# Fitting an antibody to a HigA antidote protein

A glutamate projects from a helix of the target, a HigA family addiction module antidote protein, with nonpolar side chains nearby. What should an antibody Fv offer such a surface? All structures and binding effects here come from computation rather than measurement.

Target: MPRTRTHPGEVLREEFMKPLNLSANALALALRVPATRIGDIIRTEKPRAVTADTAIRLARYFGTSPEFWLNLQSAYDLSCTLADRGAAIERDVRPRKEVAA

Starting antibody: VH: QVQLVESGGGLIQPGGSLRLSCAVSGFTNKRRHLTWVRQAPGKGLEWVSVIFFIEIEFYADSVVGRFTISRDNSKNTLYLQMNSLRAEDTAVYYCASYEFGSGGIRLLSYWGQGTLVTVSS VL: DIQMTQSPSTLSASVGDRVTITCRASQSIIFFKAWYQQKPGKAPKLLIYDADKLQSGVPSRFSGSGSGTEFTLTISSLQPDDFATYYCQQINGLGVSTFGQGTKVDIK

Predicted complex (target, then binder):
Amino acid sequence: MPRTRTHPGEVLREEFMKPLNLSANALALALRVPATRIGDIIRTEKPRAVTADTAIRLARYFGTSPEFWLNLQSAYDLSCTLADRGAAIERDVRPRKEVAA
Amino acid sequence: QVQLVESGGGLIQPGGSLRLSCAVSGFTNKRRHLTWVRQAPGKGLEWVSVIFFIEIEFYADSVVGRFTISRDNSKNTLYLQMNSLRAEDTAVYYCASYEFGSGGIRLLSYWGQGTLVTVSS
Amino acid sequence: DIQMTQSPSTLSASVGDRVTITCRASQSIIFFKAWYQQKPGKAPKLLIYDADKLQSGVPSRFSGSGSGTEFTLTISSLQPDDFATYYCQQINGLGVSTFGQGTKVDIK
């Protein structure tokens, strides 16, 4: 079983917000987004995806690239999908190029 | 008092492997990015790698695929596993810790004294 | 990788001189800018962060400025303790960084 990758909300909570003592409300105000968006992104259960809009705002605020956040989201989504549906997809979809021995 | 103490340097032949350690103490906030910066004799500083508290890692292009950064948060110790060593990897290796400044800026405020790695045939 | 080019590479100056060191980045991006001082056999010491903010305990004769792809370190009146090598750095919010090649400030 491939391991689930870290959600960008965990990175945001653990590596930025906690060390800065920055609440979800304070961050939402700084990013000009609803506080519920930040809360939903950083929650441990069923975290919401970071969209391109949010990634650009986080990048501007924290001095990252937008791609940092989006790549974390992609890796998380891929890892979750592989764990949940990977075996079924391998059974149902055959590779286009078959190599004859 | 914040202290970063590197160890594990030495002489190694090209193609060899070496593991550096950095003992970290004295921080009130243990959730710090930890980094390796190296300096070849008579040359400038080169950033090597950084690791998050939650163990996400970044590497310089010159070392990616050969070096592995890791940390043991229970021992407050940073590691650098160096494989496939080359003469160009000869340097003093510094352990350093980032500190947040205003606006979330990461500052290399704390440095160890370095450990020398010499790669020669 | 973003390249950082410092100028000059070496500089000869006298005590009391005003010294300016310039750093240019290969791209205009959102990175934080810092300056470090290093003396032989010692680890680097942070002087300036966020392009123009003075680190605690650093003398006020040190200052930084600049934006975009170019930023500078200025020593308003060089002192004997300031003969050292200076490095610029850009660093992002993740801690990924690049240093300039260094500027050695020697006594004239």

Numbering is sequential along each chain. Antibody residues are marked heavy or light, and all others belong to the target.

That glutamate is Glu15. Initially it hydrogen-bonds with heavy His33 and the backbones of heavy Phe53 and Ile54, while heavy Arg31 forms a salt bridge with neighbouring Glu14. Heavy Phe52, Phe58 and light Leu94 gather around Phe68. Each variant is compared with its parent, the best design so far.

## Heavy Ile54Asp + Phe100Ile

Problem: What follows from an acid in CDR-H2 and a smaller hydrophobe in CDR-H3?

Solution: The predicted effect is strongly negative, and no reliable pose emerges. In the parent, heavy Ile54 rests against Val11 and Glu15, and heavy Phe100 covers Pro19 and Leu20. Aspartate may be repelled by Glu15, and isoleucine may cover less than the ring did.

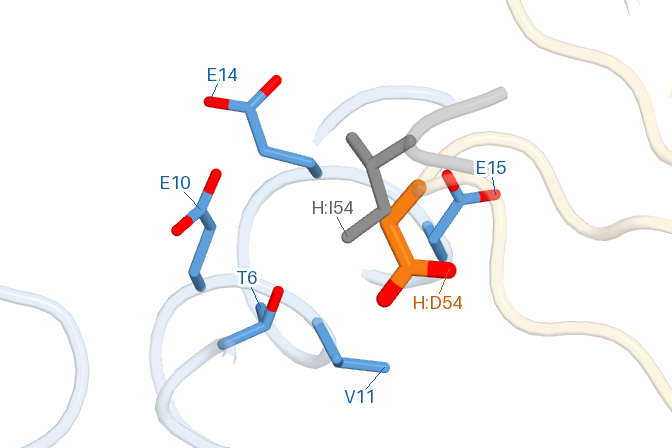
Heavy Ile54Asp near Val11, Glu14 and Glu15, overlaid on the parent's pose, with the old side chain gray, the new one orange and target residues blue. Throughout, dashed lines are the polar contacts of just the one model drawn; a bond that most other predictions lack is treated as absent in the text.

## Heavy Asn29Phe + Phe53Ser + light Leu94Glu

Problem: How does the design fare with a ring in CDR-H1 and polar groups in CDR-H2 and CDR-L3?

Solution: It ranks about level, so the parent stays. Light Glu94 keeps leucine's contacts with Thr64 and Phe68 and adds hydrogen bonds to Ser65. Heavy Ser53 bonds to Glu15, as the old backbone did, while heavy position 29 has no lasting contact either way. New bonds need not yield a net gain.

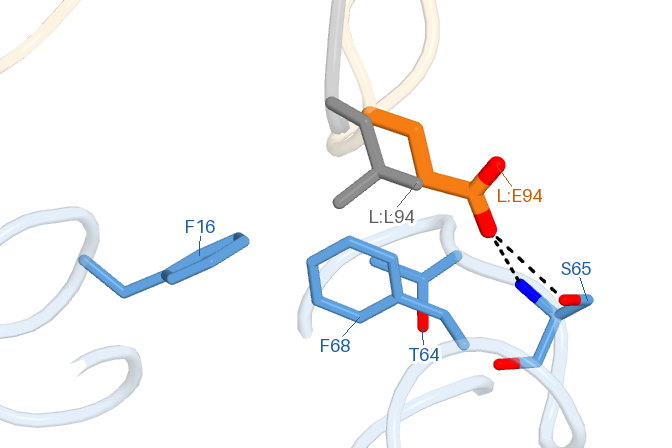
Light Leu94Glu beside Thr64, Ser65 and Phe68.

## Heavy Phe100Leu + Gly101Pro + Gly104Leu

Problem: What happens when CDR-H3 trades a ring and two glycines?

Solution: Predicted binding falls sharply, and the pose is uncertain. The ring over Pro19 and Leu20 is gone. The glycines offered little contact, with only heavy Gly104 grazing Leu20, but the loop may need their flexibility.

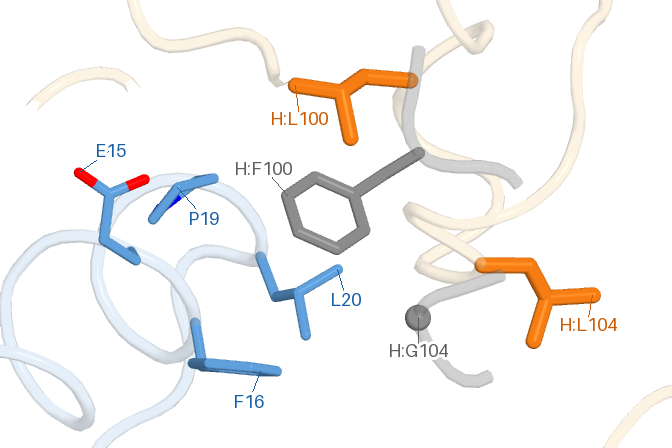
Heavy Phe100Leu + Gly104Leu with Glu15, Phe16, Pro19 and Leu20.

## Heavy Phe52His + Phe100Trp + light Gly93Tyr

Problem: What do different rings in CDR-H2, CDR-H3 and CDR-L3 bring?

Solution: This variant ranks far worse, with no dependable placement. In the parent, heavy Phe52 touches Val11, Glu15 and Phe68, and light Gly93 bonds backbone to backbone with Gly63. Tyrosine could crowd that close approach, or tryptophan the Pro19 and Leu20 patch.

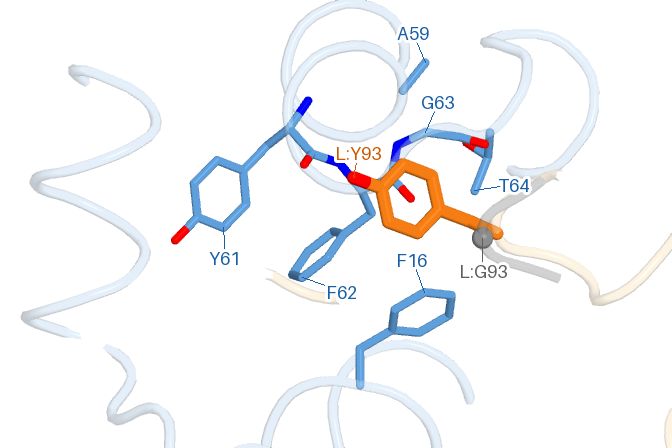
Light Gly93Tyr near Phe62, Gly63 and Thr64, overlaid on the parent's pose.

## Heavy Phe52Trp + Phe53Met + light Leu94Ala

Problem: How does reshuffling nonpolar bulk between CDR-H2 and CDR-L3 play out?

Solution: It is predicted to diminish binding greatly, leaving the pose unresolved. Alanine probably cannot span Thr64 and Phe68 as light Leu94 did, and tryptophan may overfill the space beside Val11. Methionine could in principle keep the backbone bond to Glu15.

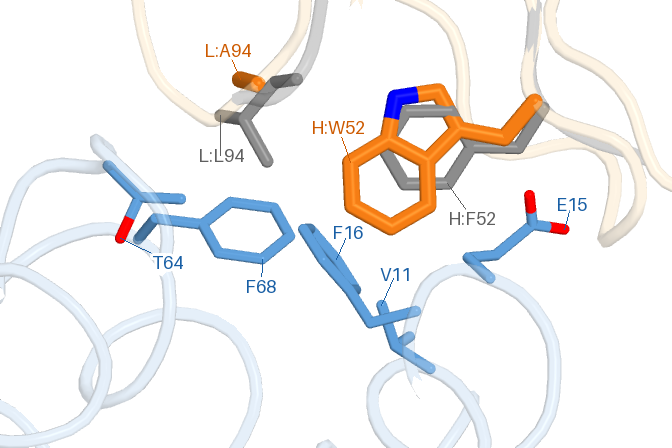
Heavy Phe52Trp + light Leu94Ala with Val11, Glu15, Thr64 and Phe68, overlaid on the parent's pose.

## Heavy Arg106Gly + light Lys33Leu + Gly93Leu

Problem: What comes of removing two positive charges and enlarging a CDR-L3 glycine?

Solution: The predicted effect is negative, and the arrangement is unclear. Glycine cannot reproduce the side-chain bond from heavy Arg106 in CDR-H3 to the Glu15 backbone, and leucine may obstruct the approach to Gly63. Light Lys33, in CDR-L1, had no regular target partner.

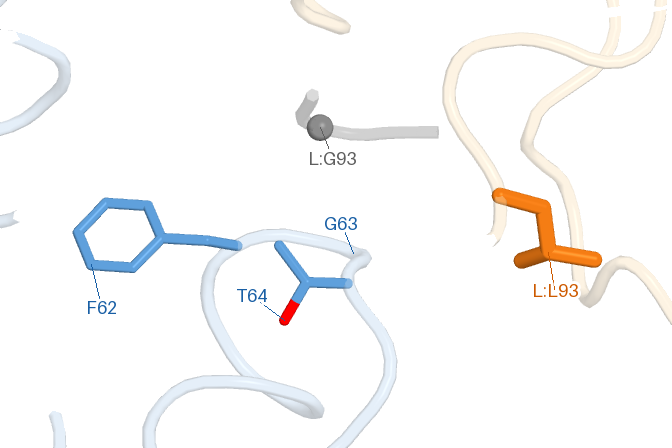
Light Gly93Leu near Phe62, Gly63 and Thr64, overlaid on the parent's pose.

## Heavy Phe52Ser + light Gly93Leu + Leu94Glu

Problem: Where does a small CDR-H2 residue lead alongside a remodelled CDR-L3?

Solution: To a far worse ranking, without a trustworthy pose. Light Glu94 has already appeared with no net penalty, so suspicion falls on losing the heavy Phe52 ring beside Phe68, or on crowding Gly63 with leucine.

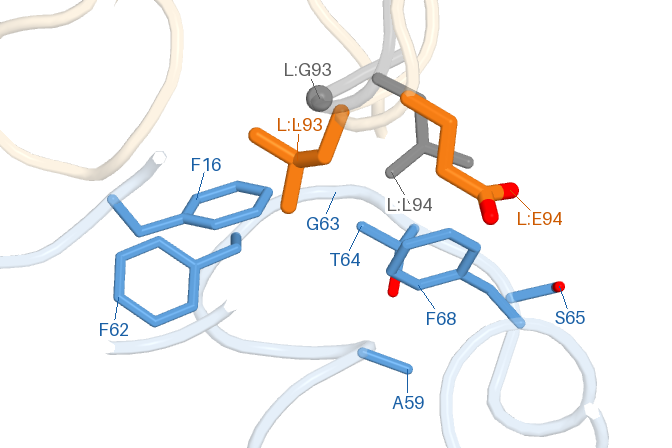
Light Gly93Leu + Leu94Glu with Gly63, Thr64, Ser65 and Phe68, overlaid on the parent's pose.

## Heavy Lys30Ser + Phe53Arg + Arg106Gly

Problem: What if positive charge leaves CDR-H1 and CDR-H3 and appears in CDR-H2?

Solution: Predicted binding drops steeply, and the model settles on no firm pose. Heavy Lys30 made no persistent contact, but heavy Phe53 and Arg106 both bonded to Glu15. An arginine near acids sounds attractive, yet its exact placement probably matters.

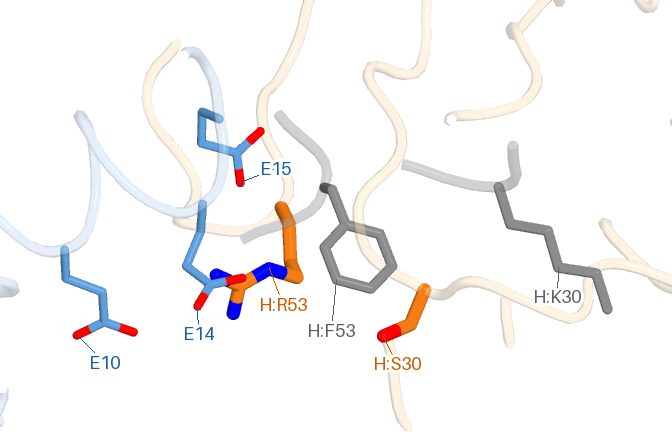
Heavy Lys30Ser + Phe53Arg with Glu10, Glu14 and Glu15.

## Heavy Phe52His + light Leu94Glu

Problem: How do a polar ring and an acid fare around Phe68?

Solution: The pair is predicted to boost binding and becomes the parent. Heavy His52 stays against Phe68 but gives up Val11 and Glu15. Light Glu94 meets Thr64 and Phe68 while bonding to the backbone and side chain of Ser65, which leucine's side chain cannot do. Elsewhere, heavy Gly104 gains a backbone bond with Pro19, and heavy Ile54 leaves Val11.

Both replacements appeared earlier in variants that were not kept, so their companions evidently matter.

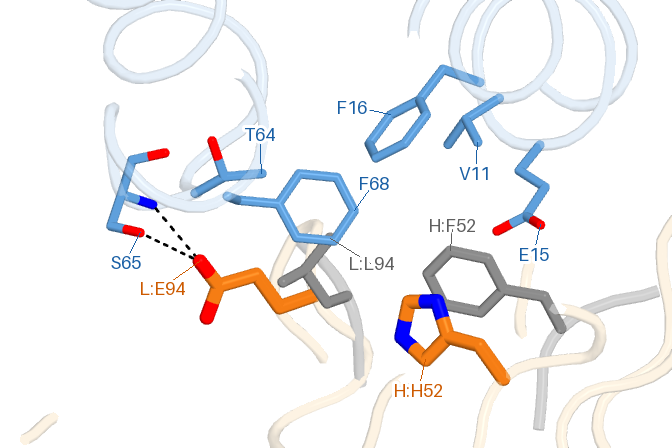
Heavy Phe52His + light Leu94Glu with Val11, Glu15, Ser65 and Phe68.

## Heavy Phe53Ser + Ile56Val + light Phe32Tyr

Problem: What do two smaller CDR-H2 residues and a CDR-L1 hydroxyl do?

Solution: They rank worse. Heavy Ser53 turns a glancing contact with Glu15 into a hydrogen bond, but heavy Val56 meets Phe68 where isoleucine reached Leu72, and light Tyr32 only brushes Leu20, which phenylalanine covered. Heavy Arg31 switches its salt bridge from Glu10 to Glu14, and heavy Gly104 loses its bond to Pro19. Poorer nonpolar coverage may outweigh the new bond.

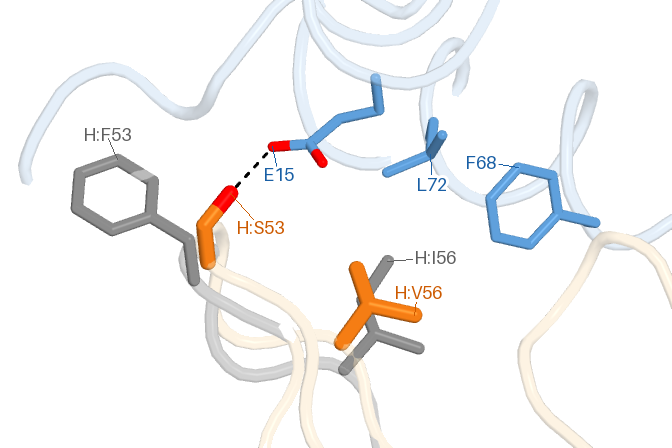
Heavy Phe53Ser + Ile56Val with Glu15, Phe68 and Leu72.

## Light Phe31Leu + Asn92Tyr

Problem: What results when CDR-L1 loses a ring and CDR-L3 gains one?

Solution: The predicted effect is heavily negative, with no credible pose. Light Phe31 lay across Tyr61, Phe62 and Gly63, while light Asn92 just skimmed the latter two. A flat ring may suit this stretch better than leucine, or the tyrosine may lack room.

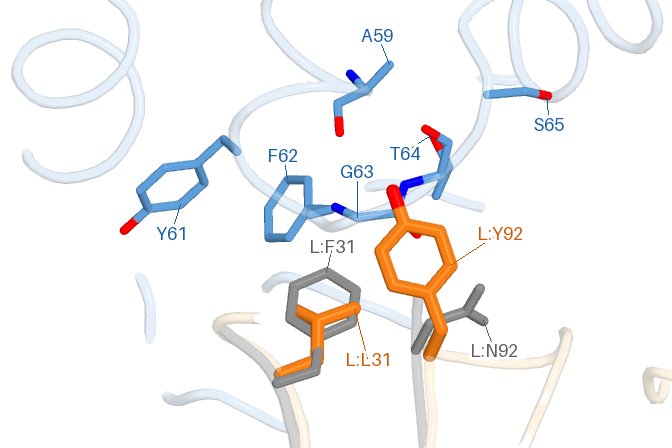
Light Phe31Leu + Asn92Tyr near Tyr61, Phe62 and Gly63, overlaid on the parent's pose.

## Heavy Arg32Tyr + His33Arg + Leu107Ser

Problem: What about moving an arginine one step along CDR-H1, with a serine in CDR-H3?

Solution: The predicted effect is positive, and all three carry forward. Heavy His33 had only slight contact with Glu15, whereas the longer, charged arginine forms a salt bridge. That is the likeliest cause, though untested alone. Heavy positions 32 and 107 make no lasting contact before or after.

The pose also shifts. Heavy Arg31 trades Glu10 for a salt bridge and backbone bond with Glu14, coming near the like-charged Lys18, and heavy Gly104 releases Pro19.

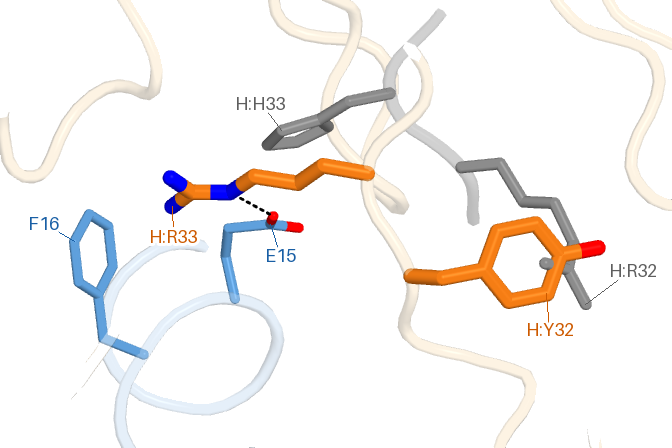
Heavy Arg32Tyr + His33Arg with Glu15 and Phe16.

## Heavy Phe53Ser + Gly101Ile

Problem: How does the CDR-H2 serine fare with a branched residue in CDR-H3?

Solution: This combination is predicted to diminish binding. Heavy Ser53 bonds to Glu15 in place of the earlier backbone bond, and heavy Ile101 merely grazes Pro19, as glycine did Leu20. Light Gly93 gains a backbone bond with Phe62, but heavy Arg31 slips off Lys18 and Pro19, and heavy His52 off Glu15. Isoleucine may constrain the loop for little return.

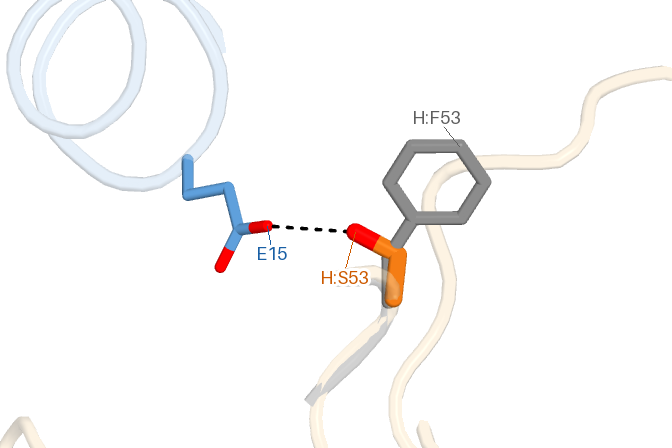
Heavy Phe53Ser beside Glu15, with the parent overlaid on the new pose.

## Heavy Leu34Met + Gly101Ile + Ser102Ala

Problem: What does that isoleucine do with different companions in CDR-H1 and CDR-H3?

Solution: The variant ranks worse. Heavy Ile101 again only skims Pro19, heavy positions 34 and 102 remain without steady partners, and heavy Arg31 loses its bond to the Glu14 backbone. The contacts explain little, but isoleucine is common to both recent setbacks.

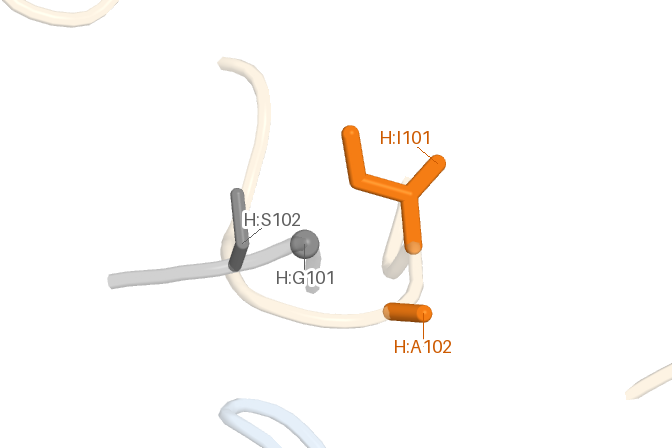
Heavy Gly101Ile + Ser102Ala, with the parent overlaid on the new pose and no target residue close enough to draw.

## Heavy Phe58Ile + Phe100Lys + light Gly93Ala

Problem: What happens if two heavy-chain rings go and CDR-L3 gains a methyl group?

Solution: The predicted effect is negative. Heavy Ile58 still meets Phe68, and light Ala93 keeps the Gly63 bond while touching Phe62 and Gly63. Heavy Lys100, however, abandons Pro19 and Leu20, plausibly because a charged tip suits that nonpolar patch poorly. Heavy Arg31 also leaves Pro19, and light Phe31 leaves Gly63.

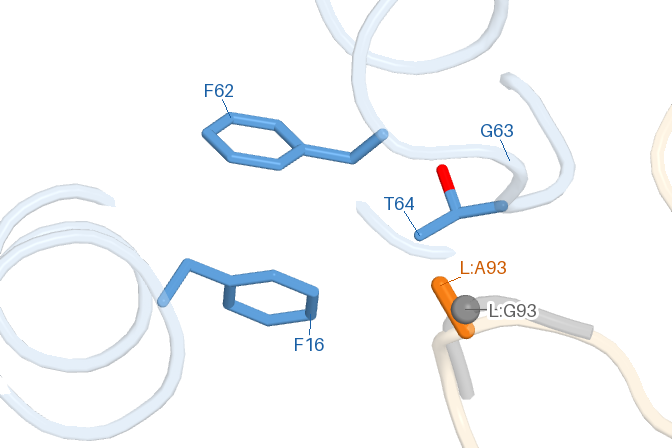
Light Gly93Ala with Phe16, Phe62, Gly63 and Thr64.

## Heavy Phe53Ser + Glu55Gly + Phe58Leu

Problem: How do three smaller side chains in CDR-H2 perform?

Solution: They rank better and are kept. Heavy Ser53 now holds Glu15 through both backbone and side chain, and heavy Leu58 preserves the Phe68 contact. Heavy Arg33 adds a bond to the Glu15 backbone, and heavy Phe100 reaches Phe16. Heavy position 55 has no steady contact either way, but glycine may ease the turn or reduce repulsion from this acidic helix. Given its mixed history, serine cannot take sole credit.

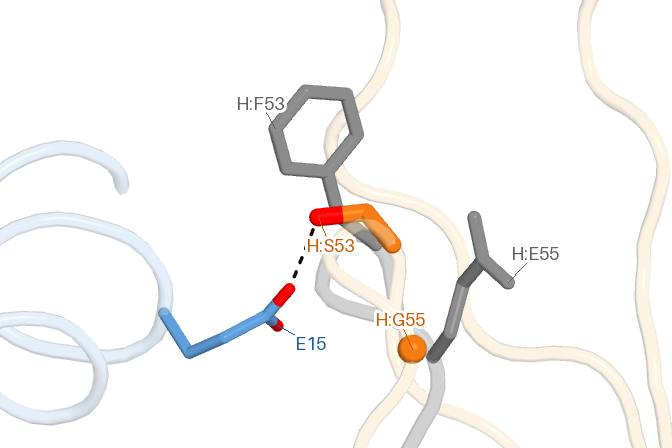
Heavy Phe53Ser + Glu55Gly with Glu15.

## The resulting design

This last variant is the best overall, ranking far better than the start, with a confidently predicted interface. It carries heavy Arg32Tyr + His33Arg + Phe52His + Phe53Ser + Glu55Gly + Phe58Leu + Leu107Ser and light Leu94Glu.

Final sequence: VH: QVQLVESGGGLIQPGGSLRLSCAVSGFTNKRYRLTWVRQAPGKGLEWVSVIHSIGIELYADSVVGRFTISRDNSKNTLYLQMNSLRAEDTAVYYCASYEFGSGGIRSLSYWGQGTLVTVSS VL: DIQMTQSPSTLSASVGDRVTITCRASQSIIFFKAWYQQKPGKAPKLLIYDADKLQSGVPSRFSGSGSGTEFTLTISSLQPDDFATYYCQQINGEGVSTFGQGTKVDIK

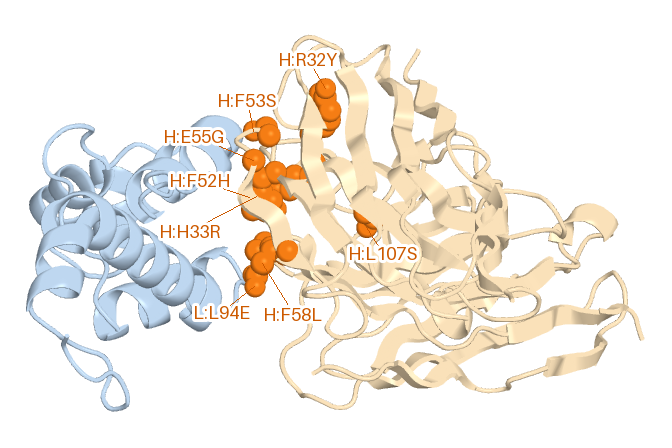
The whole final complex, with the target pale blue, the antibody pale orange and side chains that differ from the start as orange spheres.

## What this target wants

The predictions favor surrounding Glu15 with a positive charge at heavy 33, a small hydroxyl at heavy 53, and backbone hydrogen bonds from heavy 53 and 54. Around Val11, Phe68 and Leu72, they favor histidine at heavy 52 and aliphatic side chains at heavy 54, 56 and 58. Phenylalanine at heavy 100 covers Phe16 and Leu20, while heavy Arg31 and Ser102 bond to the Pro19 backbone.

On the light chain, they favor phenylalanine at 31 and glycine at 93 against Gly63, with glutamate at 94 reaching Ser65.

They disfavor an acid at heavy 54, bulk at light 93 or heavy 101, and replacing heavy Phe100. Because these replacements always came with others, each warning remains an inference.